# Reading a two-helix interface on hemerythrin

The target is hemerythrin from Noviherbaspirillum, and the binder is a 93-residue minibinder.

Target sequence: MSTLVWSPQMELGIPGMDSAHQAFFAELAHIAAAPDDQFGALFFLLIAKLERDFEEEEELMERIDFPALNSHREQHARVLSGLHHVVPHVMNGNIGIGRHAIELLQEWFLFHLTTMDLALAVALDMNPGRGDLAASPTISPKPEPPQNRAAG

Starting binder sequence: MNMEDLFKLLIGLIKGKITPKELKSIFKKLKKEFKGESEFKDELQKKFDKVEDVLDNKPELNPKDILIIFSVLLIIYKIFKRKREEEEKKKRR

## The site

Hemerythrins are oxygen-carrying or oxygen-sensing proteins that hold a pair of iron atoms inside a bundle of helices. The site used here is on the outside. Its core is the target helix running from L110 to M126, flanked by two loop regions, one around E11 to G13 and one around F66 to A68.

The binder covers this surface with helix 1 and helix 4. From helix 1, M3, F7 and L10 lie against the target's V122 region, F7 and I11 reach F66 and P67, and K15 hydrogen-bonds to the backbone of P67. From helix 4, P63, I66 and L67 meet the target's F111, F70 meets T115, and L74 and Y77 meet L118. Farther along, K78 and K81 hydrogen-bond to the backbones of E11 and G13, and R84 forms a salt bridge with D125.

No binding has been measured for any of these designs: the structures and the outcomes are all computed predictions. Each round below is compared with the baseline, the best design so far, which at first is the starting design.

## The V122 patch

Round 1 combines F7->H on helix 1 with Y77->W on helix 4. The variant is less likely to bind, by the model, and the baseline stays. F7 begins in contact with the target's F66, P67, V122, A123 and M126; H7 keeps the last three but loses F66 and P67. W77 holds Y77's contacts with L118, A121, V122 and D125 and adds L12, yet gives up the side-chain hydrogen bond to the backbone of A121. Tryptophan is larger than tyrosine and may fit less easily here, though the pairing leaves the blame open.

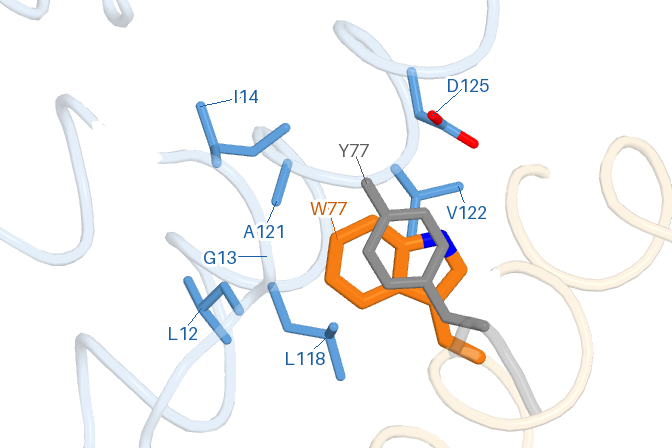
Y77->W in close-up, with the old side chain gray, the new one orange, and target residues including L12, L118, A121, V122 and D125 blue. Each close-up shows one of several predicted models, with close polar atoms joined by dashes; a bond that most other predictions lack is treated as absent in the text.

Round 2 turns to helix 1 alone, with M3->R and L10->Y. By the model, this pair is much less likely to bind, so it is dropped. In the baseline, M3 touches the target's V122 and M126, while L10 nestles against L118, A119 and V122. The model finds no dependable placement for the variant, so its new contacts cannot be read. A plausible reason is that tyrosine is too bulky for the space leucine fills, but the arginine could matter just as much.

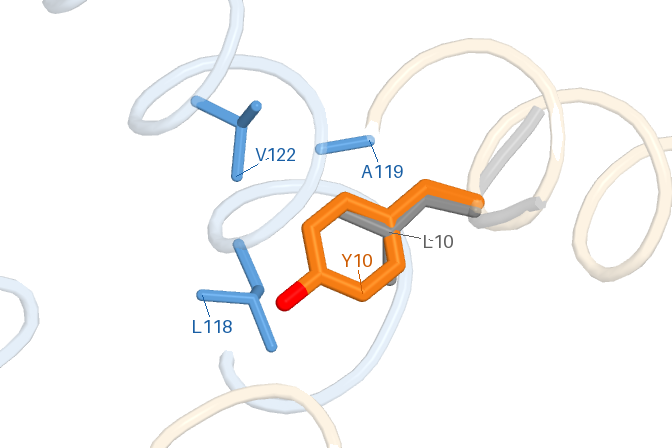
L10->Y in close-up, with target residues L118, A119 and V122.

## Helix 4 beside the E11 loop

Round 3 joins P63->L and K78->R, both on helix 4. The model rates the result less likely to bind, and the baseline is unchanged. L63 still rests on the target's F111, as P63 did. K78 starts with a side-chain hydrogen bond to the backbone of E11, whereas R78 makes no steady contact. Elsewhere, Y77 and R84 gain hydrogen bonds to the backbones of L12 and D125, but the binder's E4 loses M126 and L74 loses L12. Since arginine keeps lysine's positive charge, charge alone is probably not what makes K78 useful.

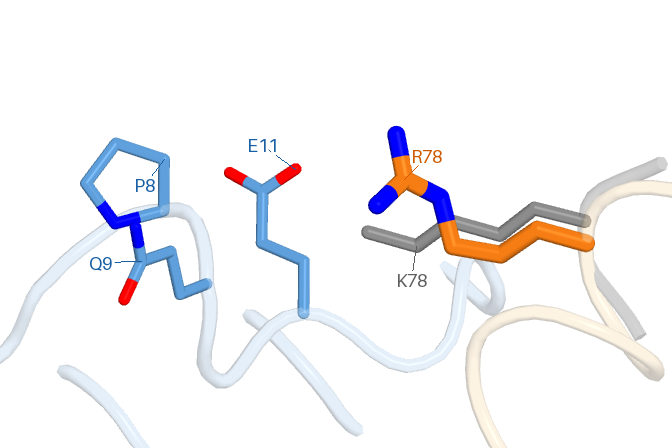
K78->R in close-up, with target residues P8, Q9 and E11.

Round 4 pairs E4->R on helix 1 with L74->N on helix 4. This design is more likely to bind, by the model, and becomes the new baseline. R4 only grazes the target's M126, which E4 had touched more fully. L74 had rested on L12 and L118; N74 keeps L118, gives up L12, and forms a side-chain hydrogen bond to the backbone of Q9. A polar side chain may suit this edge, where loop backbone is within reach. The two mutations arrive together, so neither can claim the gain.

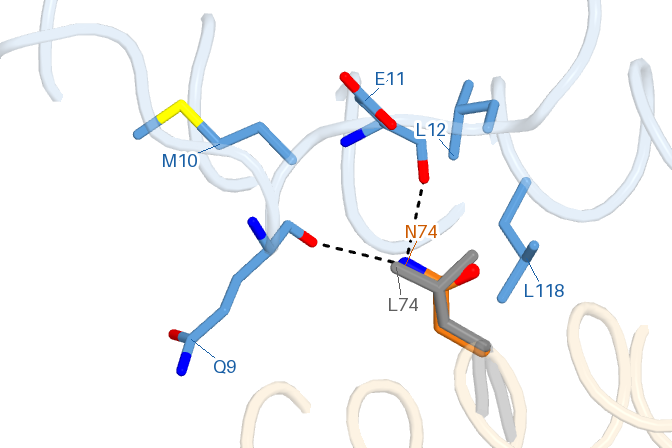
L74->N in close-up, with target residues including Q9, E11, L12 and L118.

Round 5 places I11->L on helix 1 alongside K78->Y on helix 4. The prediction is much less likely to bind, and the baseline from round 4 remains. L11 meets the target's F66 and P67 just as I11 did. The larger change is at position 78: the lysine hydrogen-bonds to the backbone of P8 in this baseline, while Y78 lies against K142 and P143, in a different part of the target. Tyrosine lacks lysine's positive charge and long, flexible chain, which may be why the old contact is not replaced.

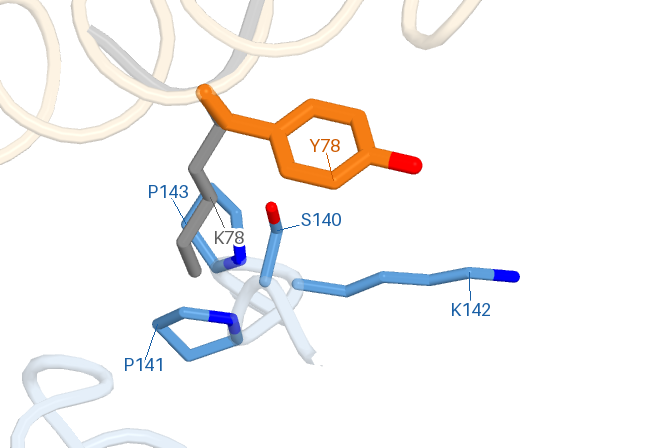
K78->Y in close-up, with the old binder laid onto the new pose and target residues including K142 and P143.

## Around L118

Round 6 tests L6->G and L10->F, both on helix 1. The pair is much less likely to bind, by the model, and is not kept. L6 only grazes the target's V122, but L10 is in full contact with L118, A119 and V122. No dependable placement emerges for the variant. Phenylalanine is as apolar as leucine but bulkier, so size could be the difficulty at position 10. Glycine, which tends to loosen helices, is an equally open suspect.

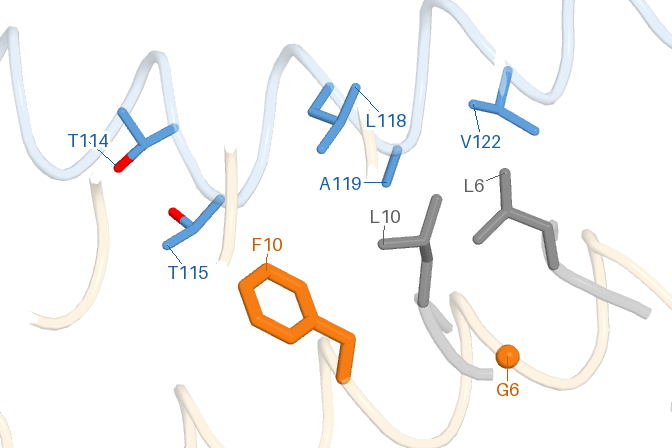
L10->F and L6->G in close-up, with target residues including L118, A119 and V122.

Round 7 makes a single mutation, L73->M on helix 4. The model sees the variant as about as likely to bind as the baseline, which stays. Leucine at this position just brushes the target's L118, and methionine does the same. Both side chains are apolar and similar in size, and the position sits at the margin of the contact, so a small effect is unsurprising.

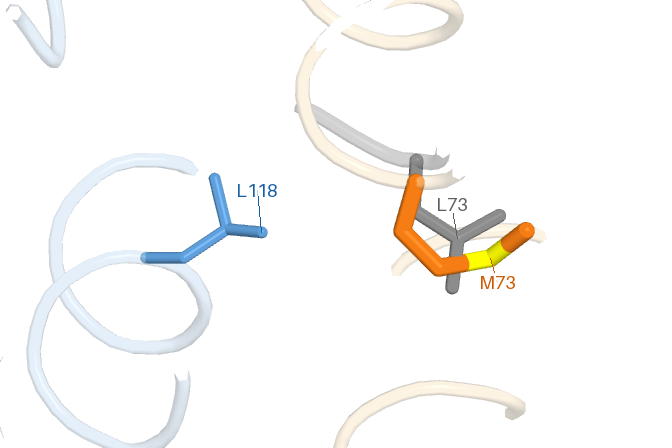
L73->M in close-up, with target residue L118.

Round 8 brings together E43->W on helix 3 and N74->D on helix 4. By the model, binding becomes much less likely, and the baseline holds. E43 had hydrogen-bonded to the target's Q9, and N74 had paired its hydrogen bond to Q9's backbone with contact to L118. The variant has no dependable placement, so the fate of these contacts is unknown. Aspartate resembles asparagine in size but adds a negative charge near the target's acidic E11, which may be unwelcome. The loss of E43 could also contribute.

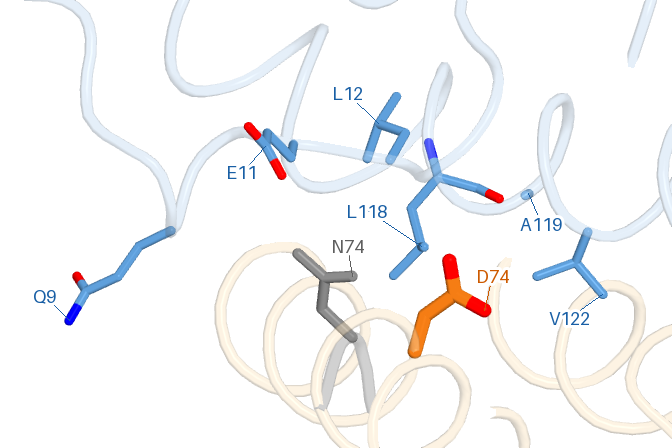
N74->D in close-up, with the variant laid onto the earlier design's pose and target residues including Q9, E11, L12 and L118.

## Aromatic side chains near V122

Round 9 changes one residue, Y77->F on helix 4. The variant is more likely to bind, by the model, and becomes the new baseline. F77 keeps all of Y77's contacts with the target's L118, A121, V122 and D125, but loses the side-chain hydrogen bond to the backbone of L12. Nearby, the binder's K81 exchanges its hydrogen bond to the backbone of G13 for contact with D125. Because this mutation stands alone, the predicted gain belongs to it. A likely reason is that an apolar ring sits more comfortably than a phenol against largely apolar neighbors.

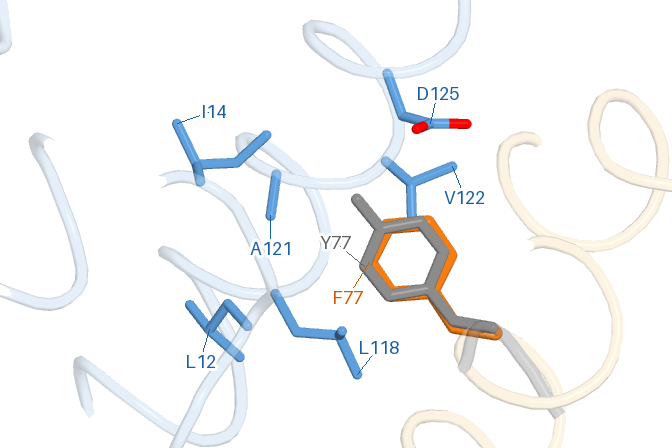
Y77->F in close-up, with target residues including L12, L118, A121, V122 and D125.

Round 10 alters two helix 1 residues, F7->S and I11->L. The predicted likelihood of binding is about the same, so the baseline is kept. F7 had touched the target's F66, P67, V122, A123 and M126, while the small S7 only grazes V122 and M126. L11 retains I11's contacts with F66 and P67. The contacts do not explain why so much lost surface costs so little.

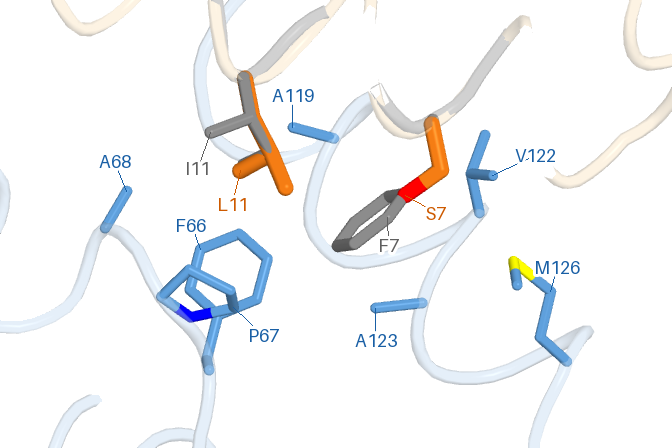
F7->S and I11->L in close-up, with target residues including F66, P67, V122, A123 and M126.

## Leucines of helix 1 and helix 4

Round 11 introduces L6->R on helix 1 and L67->Q on helix 4. The model makes this design much less likely to bind, and the baseline stays. L6 had only skimmed the target's V122, but L67 had been in firm contact with L110, F111 and T114. No dependable placement remains to show what replaces them. Glutamine's polar end is a poor match for L110 and F111, which is a reasonable suspicion, though the charge added at position 6 may also do harm.

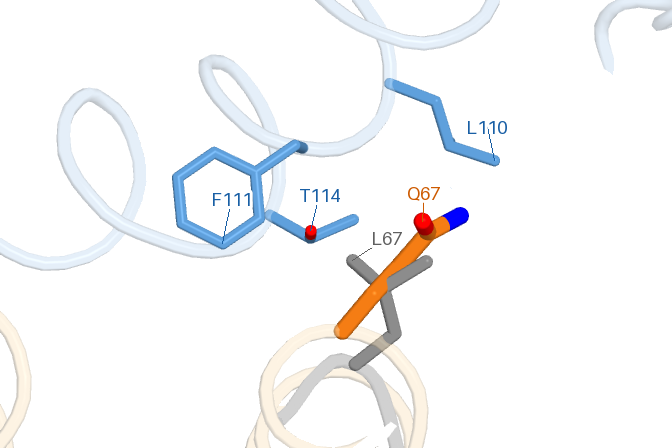
L67->Q in close-up, with target residues L110, F111 and T114.

Round 12 couples L10->A on helix 1 with K81->L on helix 4. The outcome is much less likely to bind, by the model, and the pair is set aside. L10 had covered the target's L118, A119 and V122; K81 had hydrogen-bonded to the backbone of L12 and touched D125. The variant cannot be placed dependably. Alanine is probably too small to fill leucine's space, but K81->L also removes a positive charge beside D125, so the cause stays unresolved.

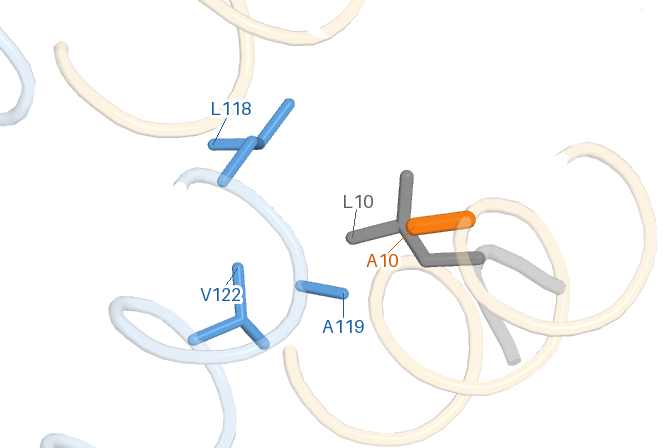
L10->A in close-up, with target residues L118, A119 and V122.

Round 13 modifies neighbors on helix 1, L6->F and F7->L. Binding is much less likely, by the model, and the baseline does not move. F6 makes fuller contact with the target's V122 than L6 did. L7 drops F66 and P67, keeps V122, A123 and M126, and picks up A119, while the binder's F70 gains L118. With gains and losses this evenly mixed, the contacts do not account for so large a drop.

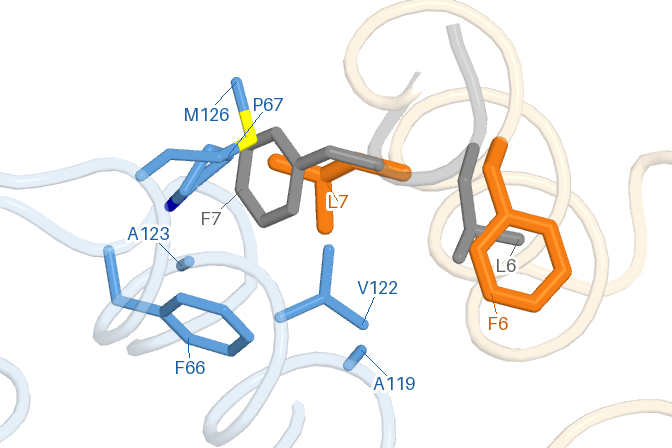
F7->L and L6->F in close-up, with target residues F66, P67, A119, V122, A123 and M126.

## The F111 end of helix 4

Round 14 makes one mutation, I66->Y on helix 4. By the model, the variant is about as likely to bind as the baseline, which is retained. Y66 keeps I66's contact with the target's F111 and adds T115. Around it, L6 gains V122, F7 gains A119 and P63 gains E107, while P63 and L67 lose F111 and L10 loses V122. The larger ring reaches farther, but its gain is plausibly offset by the contacts lost around it.

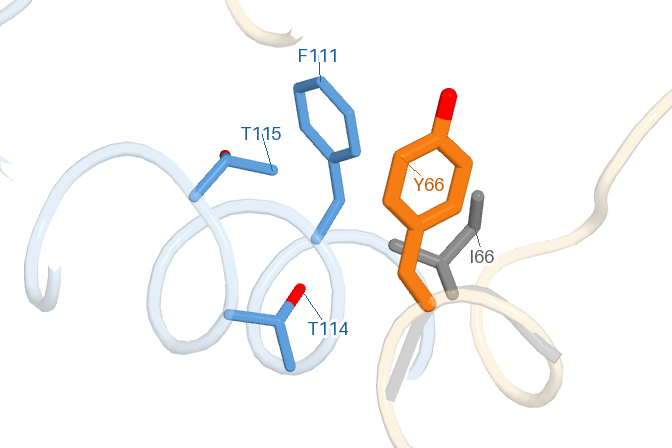
I66->Y in close-up, with the old binder laid onto the new pose and target residues F111, T114 and T115.

Round 15 sets P63->L with F77->L, both on helix 4. The model calls the pair much less likely to bind, and the baseline remains. P63 had rested on the target's F111, and F77 on L118, A121, V122 and D125. No dependable placement is found for the variant. Leucine is apolar but lacks phenylalanine's broad aromatic face, which may matter at position 77; the change at 63 cannot be excluded.

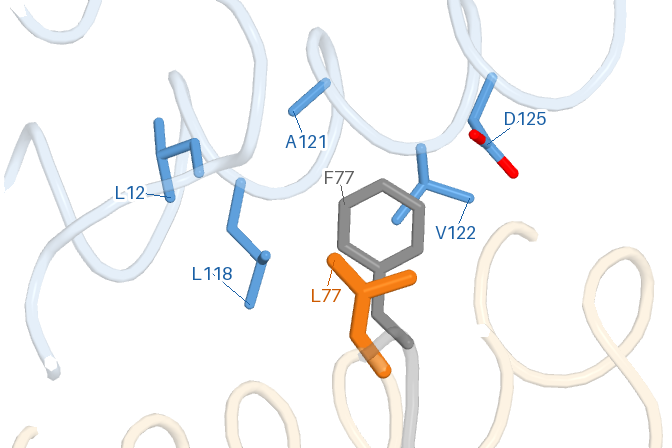
F77->L in close-up, with target residues L12, L118, A121, V122 and D125.

Round 16 puts P63->D together with L67->M, again on helix 4. This variant is more likely to bind, by the model, and is the new baseline. D63 still touches the target's F111, and M67 still touches L110, F111 and T114. The listed contacts are the same before and after, so they do not explain the gain, nor do they show which mutation supplies it.

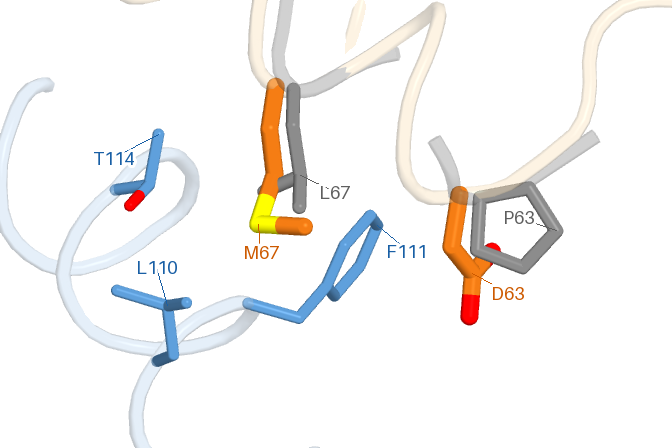
L67->M and P63->D in close-up, with target residues L110, F111 and T114.

Round 17 joins F70->R and N74->F, both on helix 4. It proves much less likely to bind, by the model, and the baseline is unchanged. R70 still contacts the target's T114 and T115. F74 touches E11, L12 and L118, but N74's side-chain hydrogen bond to the backbone of E11 is gone. The binder's I66 also loses F111 and M67 loses T114. Losing a polar partner for the loop may hurt, although the new charge at position 70 is a second candidate.

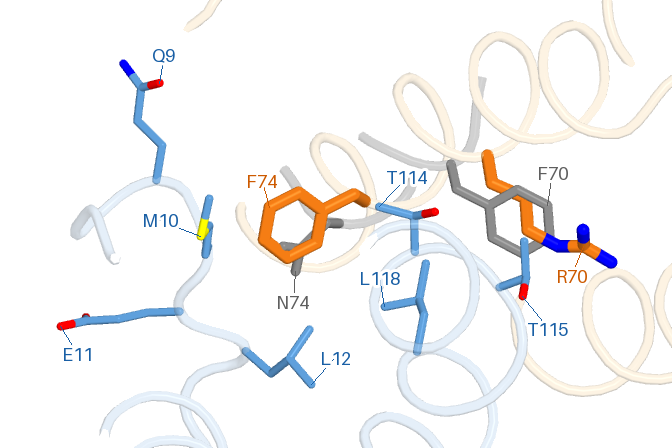
N74->F and F70->R in close-up, with target residues including E11, L12, T114, T115 and L118.

## The finished interface

The best design is the baseline set in round 16. It carries E4->R/L74->N, Y77->F and P63->D/L67->M, and the model rates it much more likely to bind than the starting design.

Final binder sequence: MNMRDLFKLLIGLIKGKITPKELKSIFKKLKKEFKGESEFKDELQKKFDKVEDVLDNKPELNDKDIMIIFSVLNIIFKIFKRKREEEEKKKRR

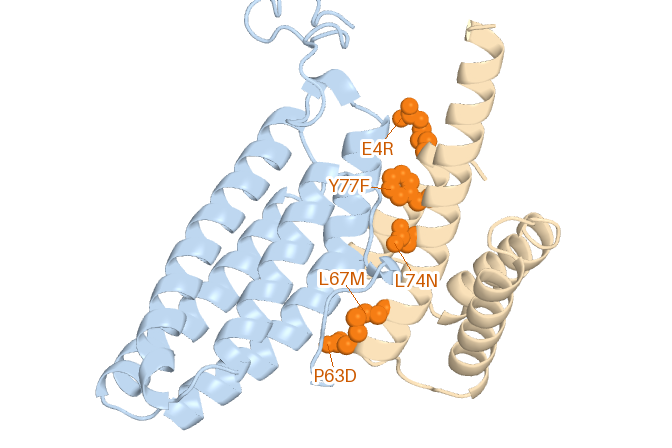
The whole final complex, with the target pale blue, the binder pale orange, and the side chains that differ from the start shown as orange spheres.

## What this target wants from a binder

The predictions favor an apolar center with polar and charged contacts along its edge. On helix 1, position 10 faces the target's L118, A119 and V122, and leucine is the safest choice: tyrosine, phenylalanine and alanine all appear in much weaker designs, though always beside another mutation. Position 7 is less clear. Phenylalanine makes the broadest contact, yet serine in its place leaves the prediction about the same. Position 11 accepts leucine for isoleucine in that same round.

On helix 4, position 77 gives the clearest lesson, because Y77->F was tested alone: the predictions favor phenylalanine against L118, A121 and V122. Tryptophan and leucine fare worse there, but only in pairs. Position 67 needs an apolar side chain against L110 and F111; methionine belongs to a favored pair and glutamine to a disfavored one. Positions 66 and 73 tolerate the single changes tried.

Toward the target's E11 loop, the predictions favor asparagine at 74 and lysine at 78, both of which hydrogen-bond to target backbone. Aspartate or phenylalanine at 74, and arginine or tyrosine at 78, are best avoided, with the caution that each was tested in company. K81 and R84 place positive charge near D125; K81->L appears only in a much weaker pair, and R84 was never varied.

Position 63 shows why pairs need care: aspartate there comes with a gain and leucine with losses, yet no round isolates either. Testing those mutations singly would teach the most.